# Side-chain swaps in a minibinder against a DUF2703 protein

The target is a DUF2703 domain-containing protein from a candidate division KSB1 bacterium, and the sequence used may be a single domain of it. The site consists mostly of loops, with adjoining strand and helix residues.

Target sequence: MHIEFLYFRGCPNHEAARKLLFEVLRENRIKTTLHNIRIDSRDEAVAKRFLGSPTIRINGRDIDPSAEHRADFGMQCRVYLAGGKYTGMPSKEMIRSALQKALADSAAPTANAPNMERFTSPICC

Starting binder, 63 residues: MRIIVILGQRFTEKEAPLAYRYYRKMWRRALKKGFTEENPPPSREVLRELKRAVKELDRERGQ

Predicted complex (target, then binder):
């Protein structure tokens, strides 16, 4: 599992968002290294498809499913929709859902996913 | 229900005014403080397109 945390220097939300991500990883007993990527210019933001700070990717996919086709890249604060409100941070639930999906995707015909269970068959696969 | 698409981001007709108000609020705050580069506001391009979309919705509903 490969987790990237993209931010620009001085982003007021980046430490709080990293803390949320870490809490969710801990809840799921996932031991992985976070790859912190600081974006330092608009050209870099465009090249790395950076929608704003903070951005979190799991296995190359943004945690926000609505981001897949977005094209508003730039040196900017990221905007999330959570619970019917627009905000500068992802919710814990958005992170949990993205993590669950990534675990389910890597467990489908391959091996060994961590057993997160509790549920009942993950019908998705 | 109609979906408004701005730079690949989808907004319902109820979401677009809310998003516009948030983007506008963040831009107003950043400009008032004079520290746009230290704490950059959200995408300007999205704000512009949201403003356009909301004006069109208002014209449809409320004249």
């Amino acid at each position: 599992m490969h987790i990237e945390f993209l931010y620009f220097r001085g982003c007021p939300n980046h430490e709080a968002a990293r803390k949320l991500l870490f809490e969710v990883l801990r809840e799921n007993r996932i031991k992985t290294t976070l790859h912190n990527i600081r974006i330092d210019s608009r050209d870099e933001a465009v090249a790395k498809r950076f929608l704003g700070s903070p951005t979190i990717r799991i296995n190359g996919r943004d945690i926000d499913p609505s981001a897949e086709h977005r094209a508003d890249f730039g040196m900017q604060c990221r905007v999330y929709l959570a619970g019917g409100k627009y905000t500068g941070m992802p919710s814990k639930e958005m992170i949990r859902s993205a993590l669950q999906k990534a675990l389910a995707d890597s467990a489908a015909p391959t091996a060994n996913a961590p057993n997160m269970e509790r549920f009942t068959s993950p019908i998705c696969c | 229900m109609r979906i408004i698409v701005i730079l690949g981001q989808r907004f319902t007709e109820k979401e677009a005014p809310l998003a516009y108000r948030y983007y506008r609020k963040m831009w107003r705050r950043a400009l008032k403080k004079g520290f746009t580069e230290e704490n950059p506001p959200p995408s300007r391009e999205v704000l512009r397109e949201l403003k356009r979309a909301v004006k069109e919705l208002d014209r449809e509903r409320g004249q």

The site spans target F8 to P12 and much of the stretch from S66 to G88. All structures, and all gains and losses described here, are computed estimates rather than measurements. Each variant is built from and compared with the parent, the best design up to that point. Swaps always refer to the binder.

## 1. P42I

Binder P42 lies in a loop and rests against target V79. Replacing it with isoleucine is predicted to be harmful. I42 only grazes target Q76, C77 and V79, binder P40 loses target F8, and binder Q9 moves its hydrogen bond from target R70 to D72. The proline ring may hold this loop in a shape that fits the site.

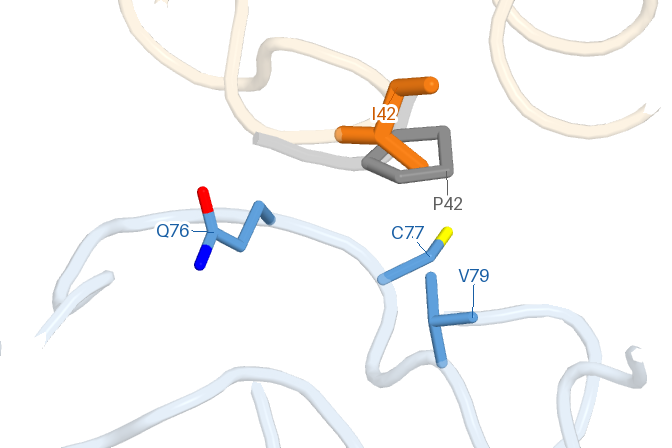
P42I near target Q76, C77 and V79, with the old side chain in gray, the new one in orange and target residues in blue. Throughout, dashed lines are the polar contacts of just the one model drawn; the text counts only contacts that most of the models share.

## 2. E15R/Y22P/E38L

In the binder's first helix, Y22 contacts target V79, Y86 and T87 and hydrogen-bonds to the G88 backbone. E15 only brushes target L81 and Y86, and loop residue E38 brushes F8 and G10. The calculation strongly disfavors the variant and finds no reliable pose. Y22P is the likeliest cause, since it removes a well-connected ring and puts proline in a helix, but it is not tested alone.

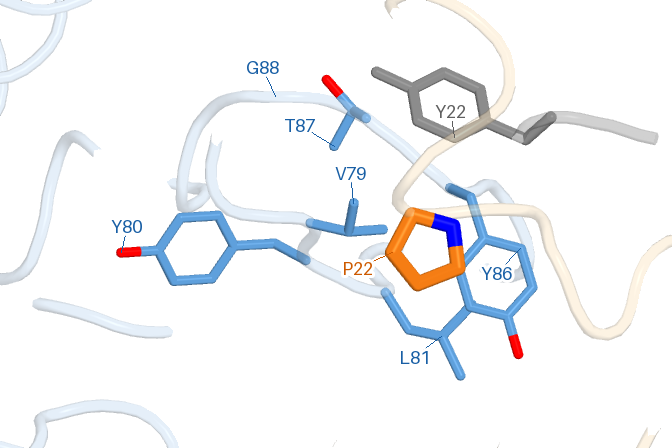
Y22P, overlaid on the parent's pose, with target V79, Y86, T87 and G88.

## 3. L7N

Binder loop residue L7 lies against target D72 and shares a backbone hydrogen bond with A71. The swap is predicted to be deleterious. N7 keeps only faint contact with target H69 through D72, perhaps because a short polar side chain cannot seat the loop as leucine does.

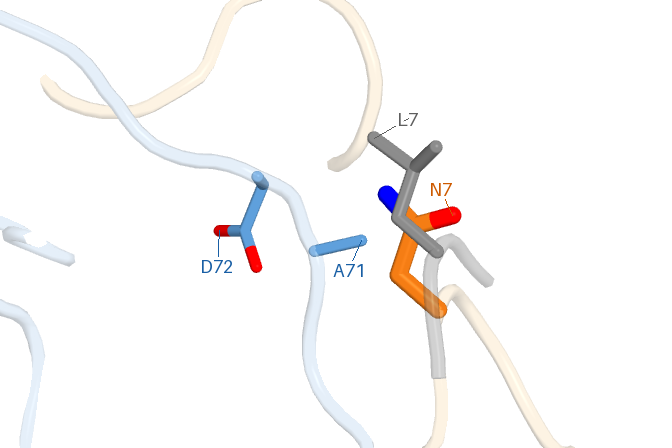
L7N beside target A71 and D72.

## 4. A19D/P41L

Binder A19, in the first helix, touches target Y86, while loop residue P41 hydrogen-bonds to C77 through the backbone. Together the swaps are predicted to be very harmful, and the complex cannot be modelled with confidence. Either a charge against the aromatic ring or a loosened loop could be responsible.

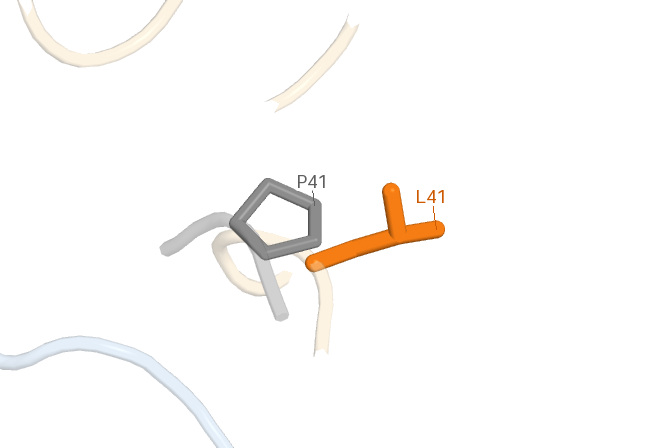
P41L, with no target residue close enough to be drawn.

## 5. F11P

Binder F11 extends from the second strand onto target Y86. Proline here is strongly disfavored by the calculation. No dependable pose remains, plausibly because the aromatic contact is gone and proline suits a strand poorly.

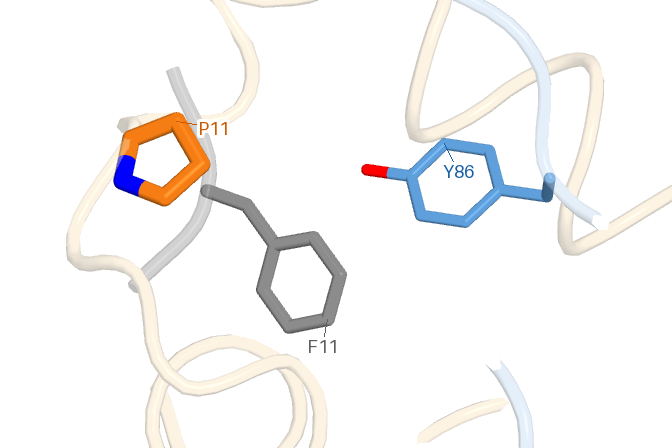
F11P, overlaid on the parent's pose, with target Y86.

## 6. P40M/D58K

Binder loop residue P40 contacts target F8, M75 and Q76 and makes a backbone hydrogen bond with C77. D58, in the second helix, has no lasting target contact. The pair is predicted to be beneficial and becomes the parent. M40 keeps the same packing partners without the hydrogen bond, and K58 stays away from the target. Flexible methionine may fit this largely nonpolar patch better, although an indirect effect of the charge reversal is also possible.

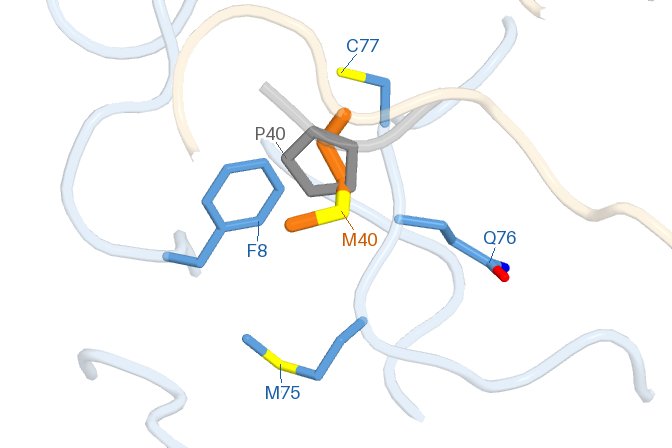
P40M with target F8, M75, Q76 and C77.

## 7. F11I/A19I/M40I

Binder F11 and A19 both meet target Y86, and M40 covers target F8, M75 and Q76. Isoleucine at all three is predicted to be highly deleterious, leaving no credible pose. Every replacement is nonpolar, which suggests that shape matters as well as hydrophobicity.

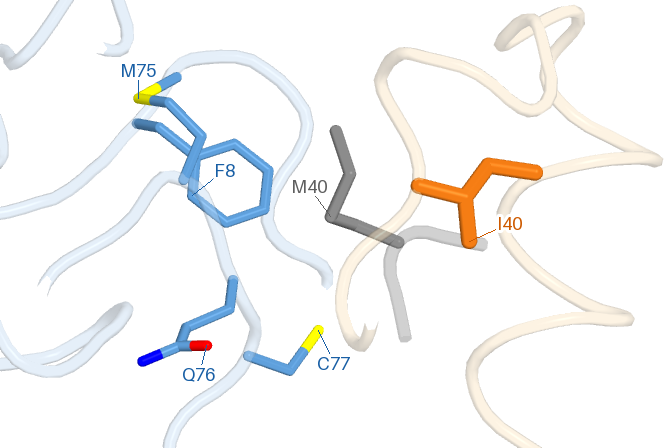
M40I with target F8, M75, Q76 and C77.

## 8. L7F/P42D/S43N

Binder L7 engages target A71 and D72, P42 meets V79, and loop residue S43 skims D72 and Q76. This combination is heavily disfavored by the calculation, and the binder's placement becomes uncertain. Aspartate is a poor partner for valine and phenylalanine may crowd the loop at position 7, but the effects cannot be separated.

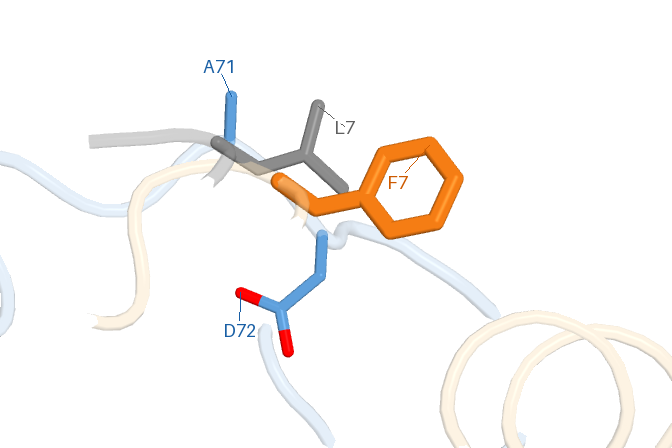
L7F beside target A71 and D72.

## 9. F11N/E37W

Binder F11 lies on target Y86, and loop residue E37 lies against target R9. The swaps are predicted to do great harm, with no trustworthy pose. Loss of the ring at position 11 may be enough, though tryptophan also adds bulk and removes a negative charge beside the arginine.

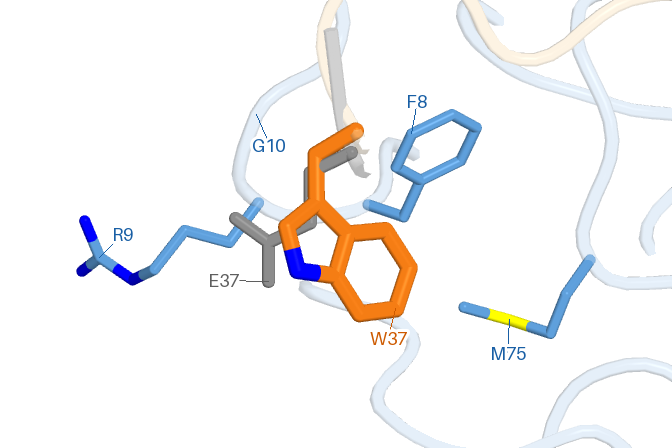
E37W near target F8, R9, G10 and M75.

## 10. L7N/F11S

These swaps replace binder L7, at target A71 and D72, and F11, at target Y86. The calculation strongly disfavors them and does not settle on a pose. L7N alone was milder in an earlier parent, so losing the aromatic ring probably adds to the damage.

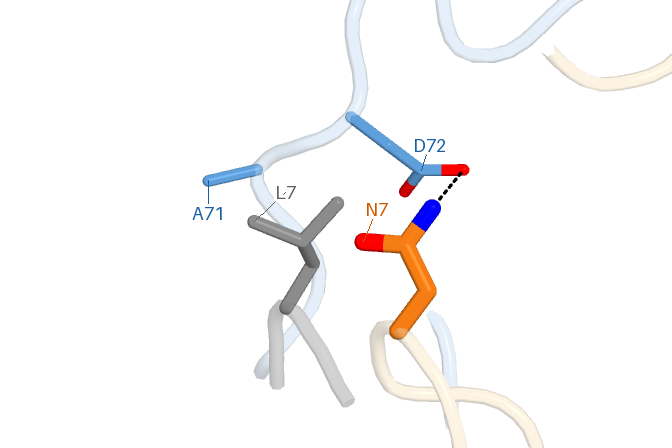
L7N beside target A71 and D72.

## 11. M40V/P42Q

Binder M40 contacts target F8, M75 and Q76, and P42 contacts V79. The variant is predicted to be harmful, and its pose shifts. V40 keeps F8 and Q76, while Q42 hydrogen-bonds to the target backbone at D72 and M75 and lies along G74 and Q76. Binder M26 picks up target C77 and V79, and binder F35 reaches F8. However, binder L7 loses target A71 and D72, and Q9 loses its bond to R70. The new contacts apparently do not make up for those given up.

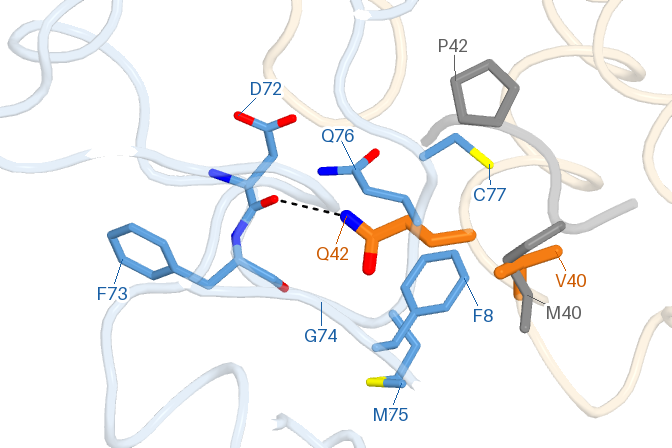
M40V/P42Q with target F8 and D72 through C77.

## 12. A19V

Binder A19 presents a single methyl group to target Y86. Enlarging it to valine is predicted to be very deleterious, and no reliable pose is found. Both earlier variants with larger residues here also lost their pose, suggesting that there is little spare room.

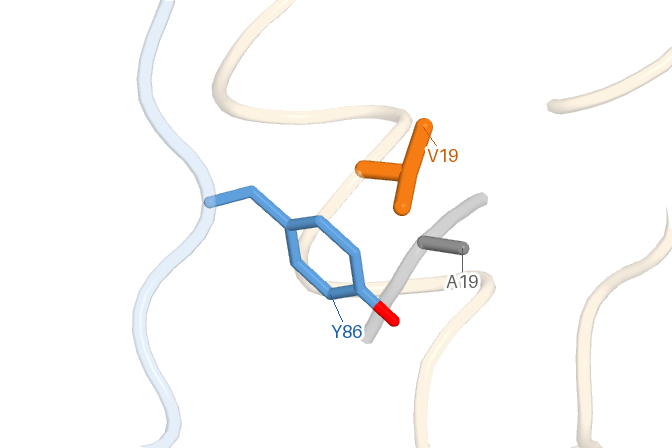
A19V beside target Y86.

## 13. F11Y

This swap adds a hydroxyl to binder F11, which packs against target Y86. It is favored by the calculation and is carried forward. Y11 retains the Y86 contact, and binder Q9 switches its hydrogen bond from target R70 to S66. Keeping the ring likely explains why the swap is tolerated, but the hydroxyl has no evident target partner to explain the gain.

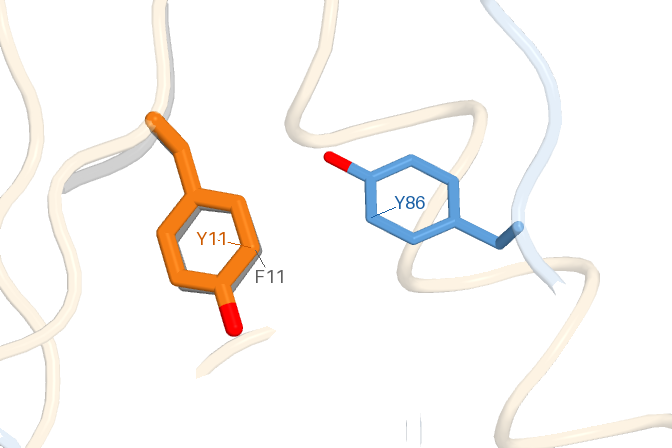
F11Y beside target Y86.

## 14. L7R/Q9N/E37A

Binder L7 engages target A71 and D72, and strand residue Q9 bonds to S66 while lying against R70. Binder E37 touches target R9 and G10. The three swaps are predicted to be helpful and form the new parent. R7 keeps leucine's contacts and adds a hydrogen bond to the A71 backbone, N9 hydrogen-bonds to target R70 and D72, and A37 settles against F8 and G10. Richer hydrogen bonding and a positive charge near D72 could explain the gain, though no swap is isolated.

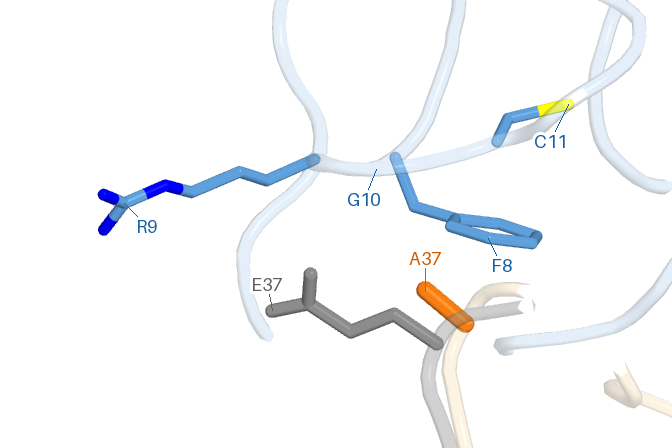
E37A with target F8, R9, G10 and C11.

## 15. Y23T/E38A/P42Y

Binder Y23, in the first helix, and P42 both touch target V79, whereas E38 barely reaches G10 and P12. The calculation strongly disfavors this variant, and its pose is unresolved. Altering two of the side chains around V79 at once is a plausible cause.

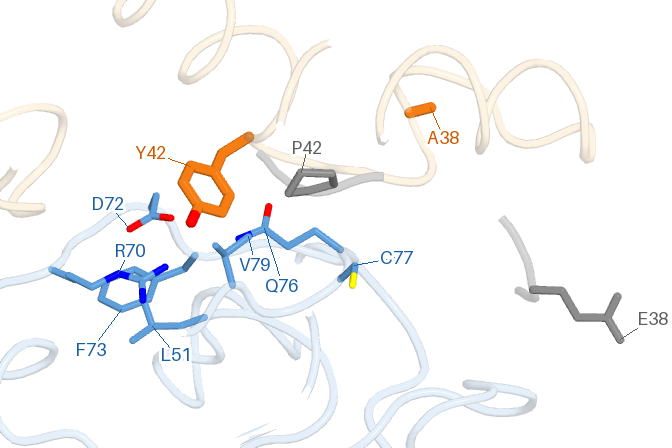
P42Y/E38A, overlaid on the parent's pose, with target residues including R70, D72, Q76, C77 and V79.

## 16. R7K/N9Q/M40P

Binder R7 hydrogen-bonds to target A71, N9 bonds to R70 and D72, and M40 contacts F8 and Q76. The swaps are predicted to be highly deleterious, although a pose persists. K7 keeps the backbone pairing and D72 contact but lacks arginine's extra bond, and Q9 bonds to S66 instead. P40 still touches F8 and Q76, while binder A37 loses target G10. The thinner hydrogen-bond network may account for much of the loss, but undoing P40M could contribute.

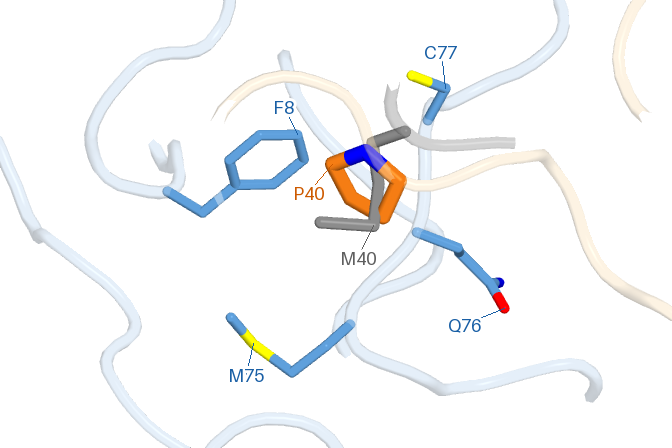
M40P with target F8, M75, Q76 and C77.

## 17. P42V

Binder P42 still rests on target V79 in this parent. Valine in its place is disfavored by the calculation. V42 only skims target Q76, and although binder M26 gains V79, M40 loses F8 and Q76 and A37 loses G10. As with isoleucine, the effect spreads along the loop, supporting a shape-setting role for proline.

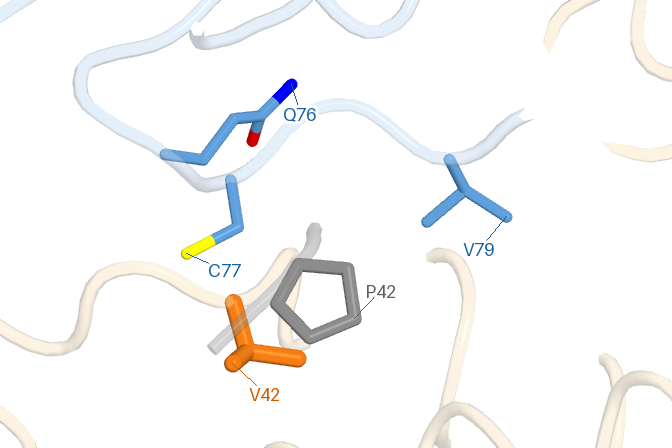
P42V near target Q76, C77 and V79.

## 18. G8A/M40V

Binder loop residue G8 passes lightly by target S66, H69 and R70, and M40 contacts target F8 and Q76. The pair is predicted to be very harmful and yields no convincing pose. The turn between binder R7 and N9 may need glycine's backbone freedom, and valine has less reach than methionine.

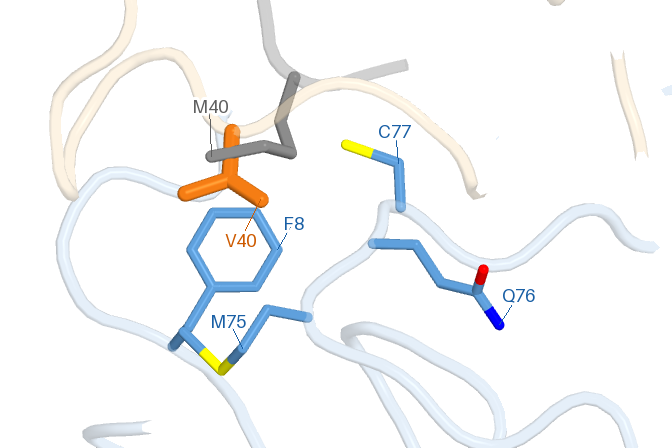
M40V with target F8, M75, Q76 and C77.

## 19. A37K/S43G

Binder A37 sits against target F8 and G10, while S43 barely meets D72 and Q76. The calculation disfavors the variant by a wide margin and cannot place it confidently. Lysine brings bulk and positive charge near target R9, and glycine may loosen the approach to the second helix, so either could be at fault.

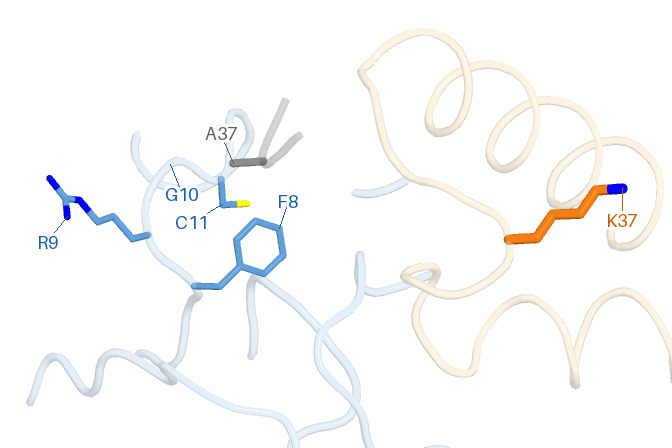
A37K, overlaid on the parent's pose, with target F8, R9, G10 and C11.

## The best design and what the target wants

The best design is variant 14, which carries L7R/Q9N/F11Y/E37A/P40M/D58K. It is strongly favored over the starting binder, and its predicted interface is confident.

Final sequence: MRIIVIRGNRYTEKEAPLAYRYYRKMWRRALKKGFTAENMPPSREVLRELKRAVKELKRERGQ

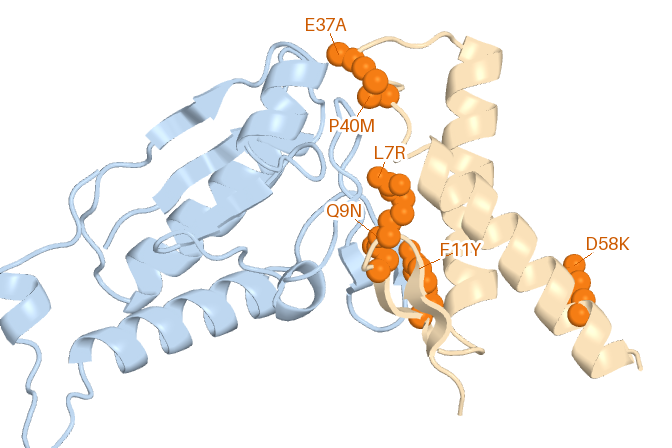
The whole final complex, with the target in pale blue, the binder in pale orange and side chains that differ from the start as orange spheres.

Around target Y86 and V79, the predictions favor close nonpolar packing. Binder position 11 needs an aromatic ring, preferably tyrosine, and position 19 should stay as small as alanine. Binder L18, Y22 and Y23 complete this surface, although none was varied alone.

At target R70, A71 and D72, the predictions favor hydrogen bonding from binder R7 and N9, with G8 between them and V46 also against D72. Along target F8, G10, Q76 and C77, they favor a small residue at binder 37, methionine at 40, and the prolines at 41 and 42, with P42 resting on V79. Of these preferences, only P42 is supported by single swaps.

The changes to avoid, by these calculations, are removing the ring at 11, enlarging 19, putting asparagine at 7 and replacing P42, even with another hydrophobic residue. Proline in the contact helix and large side chains at 37 are also suspect.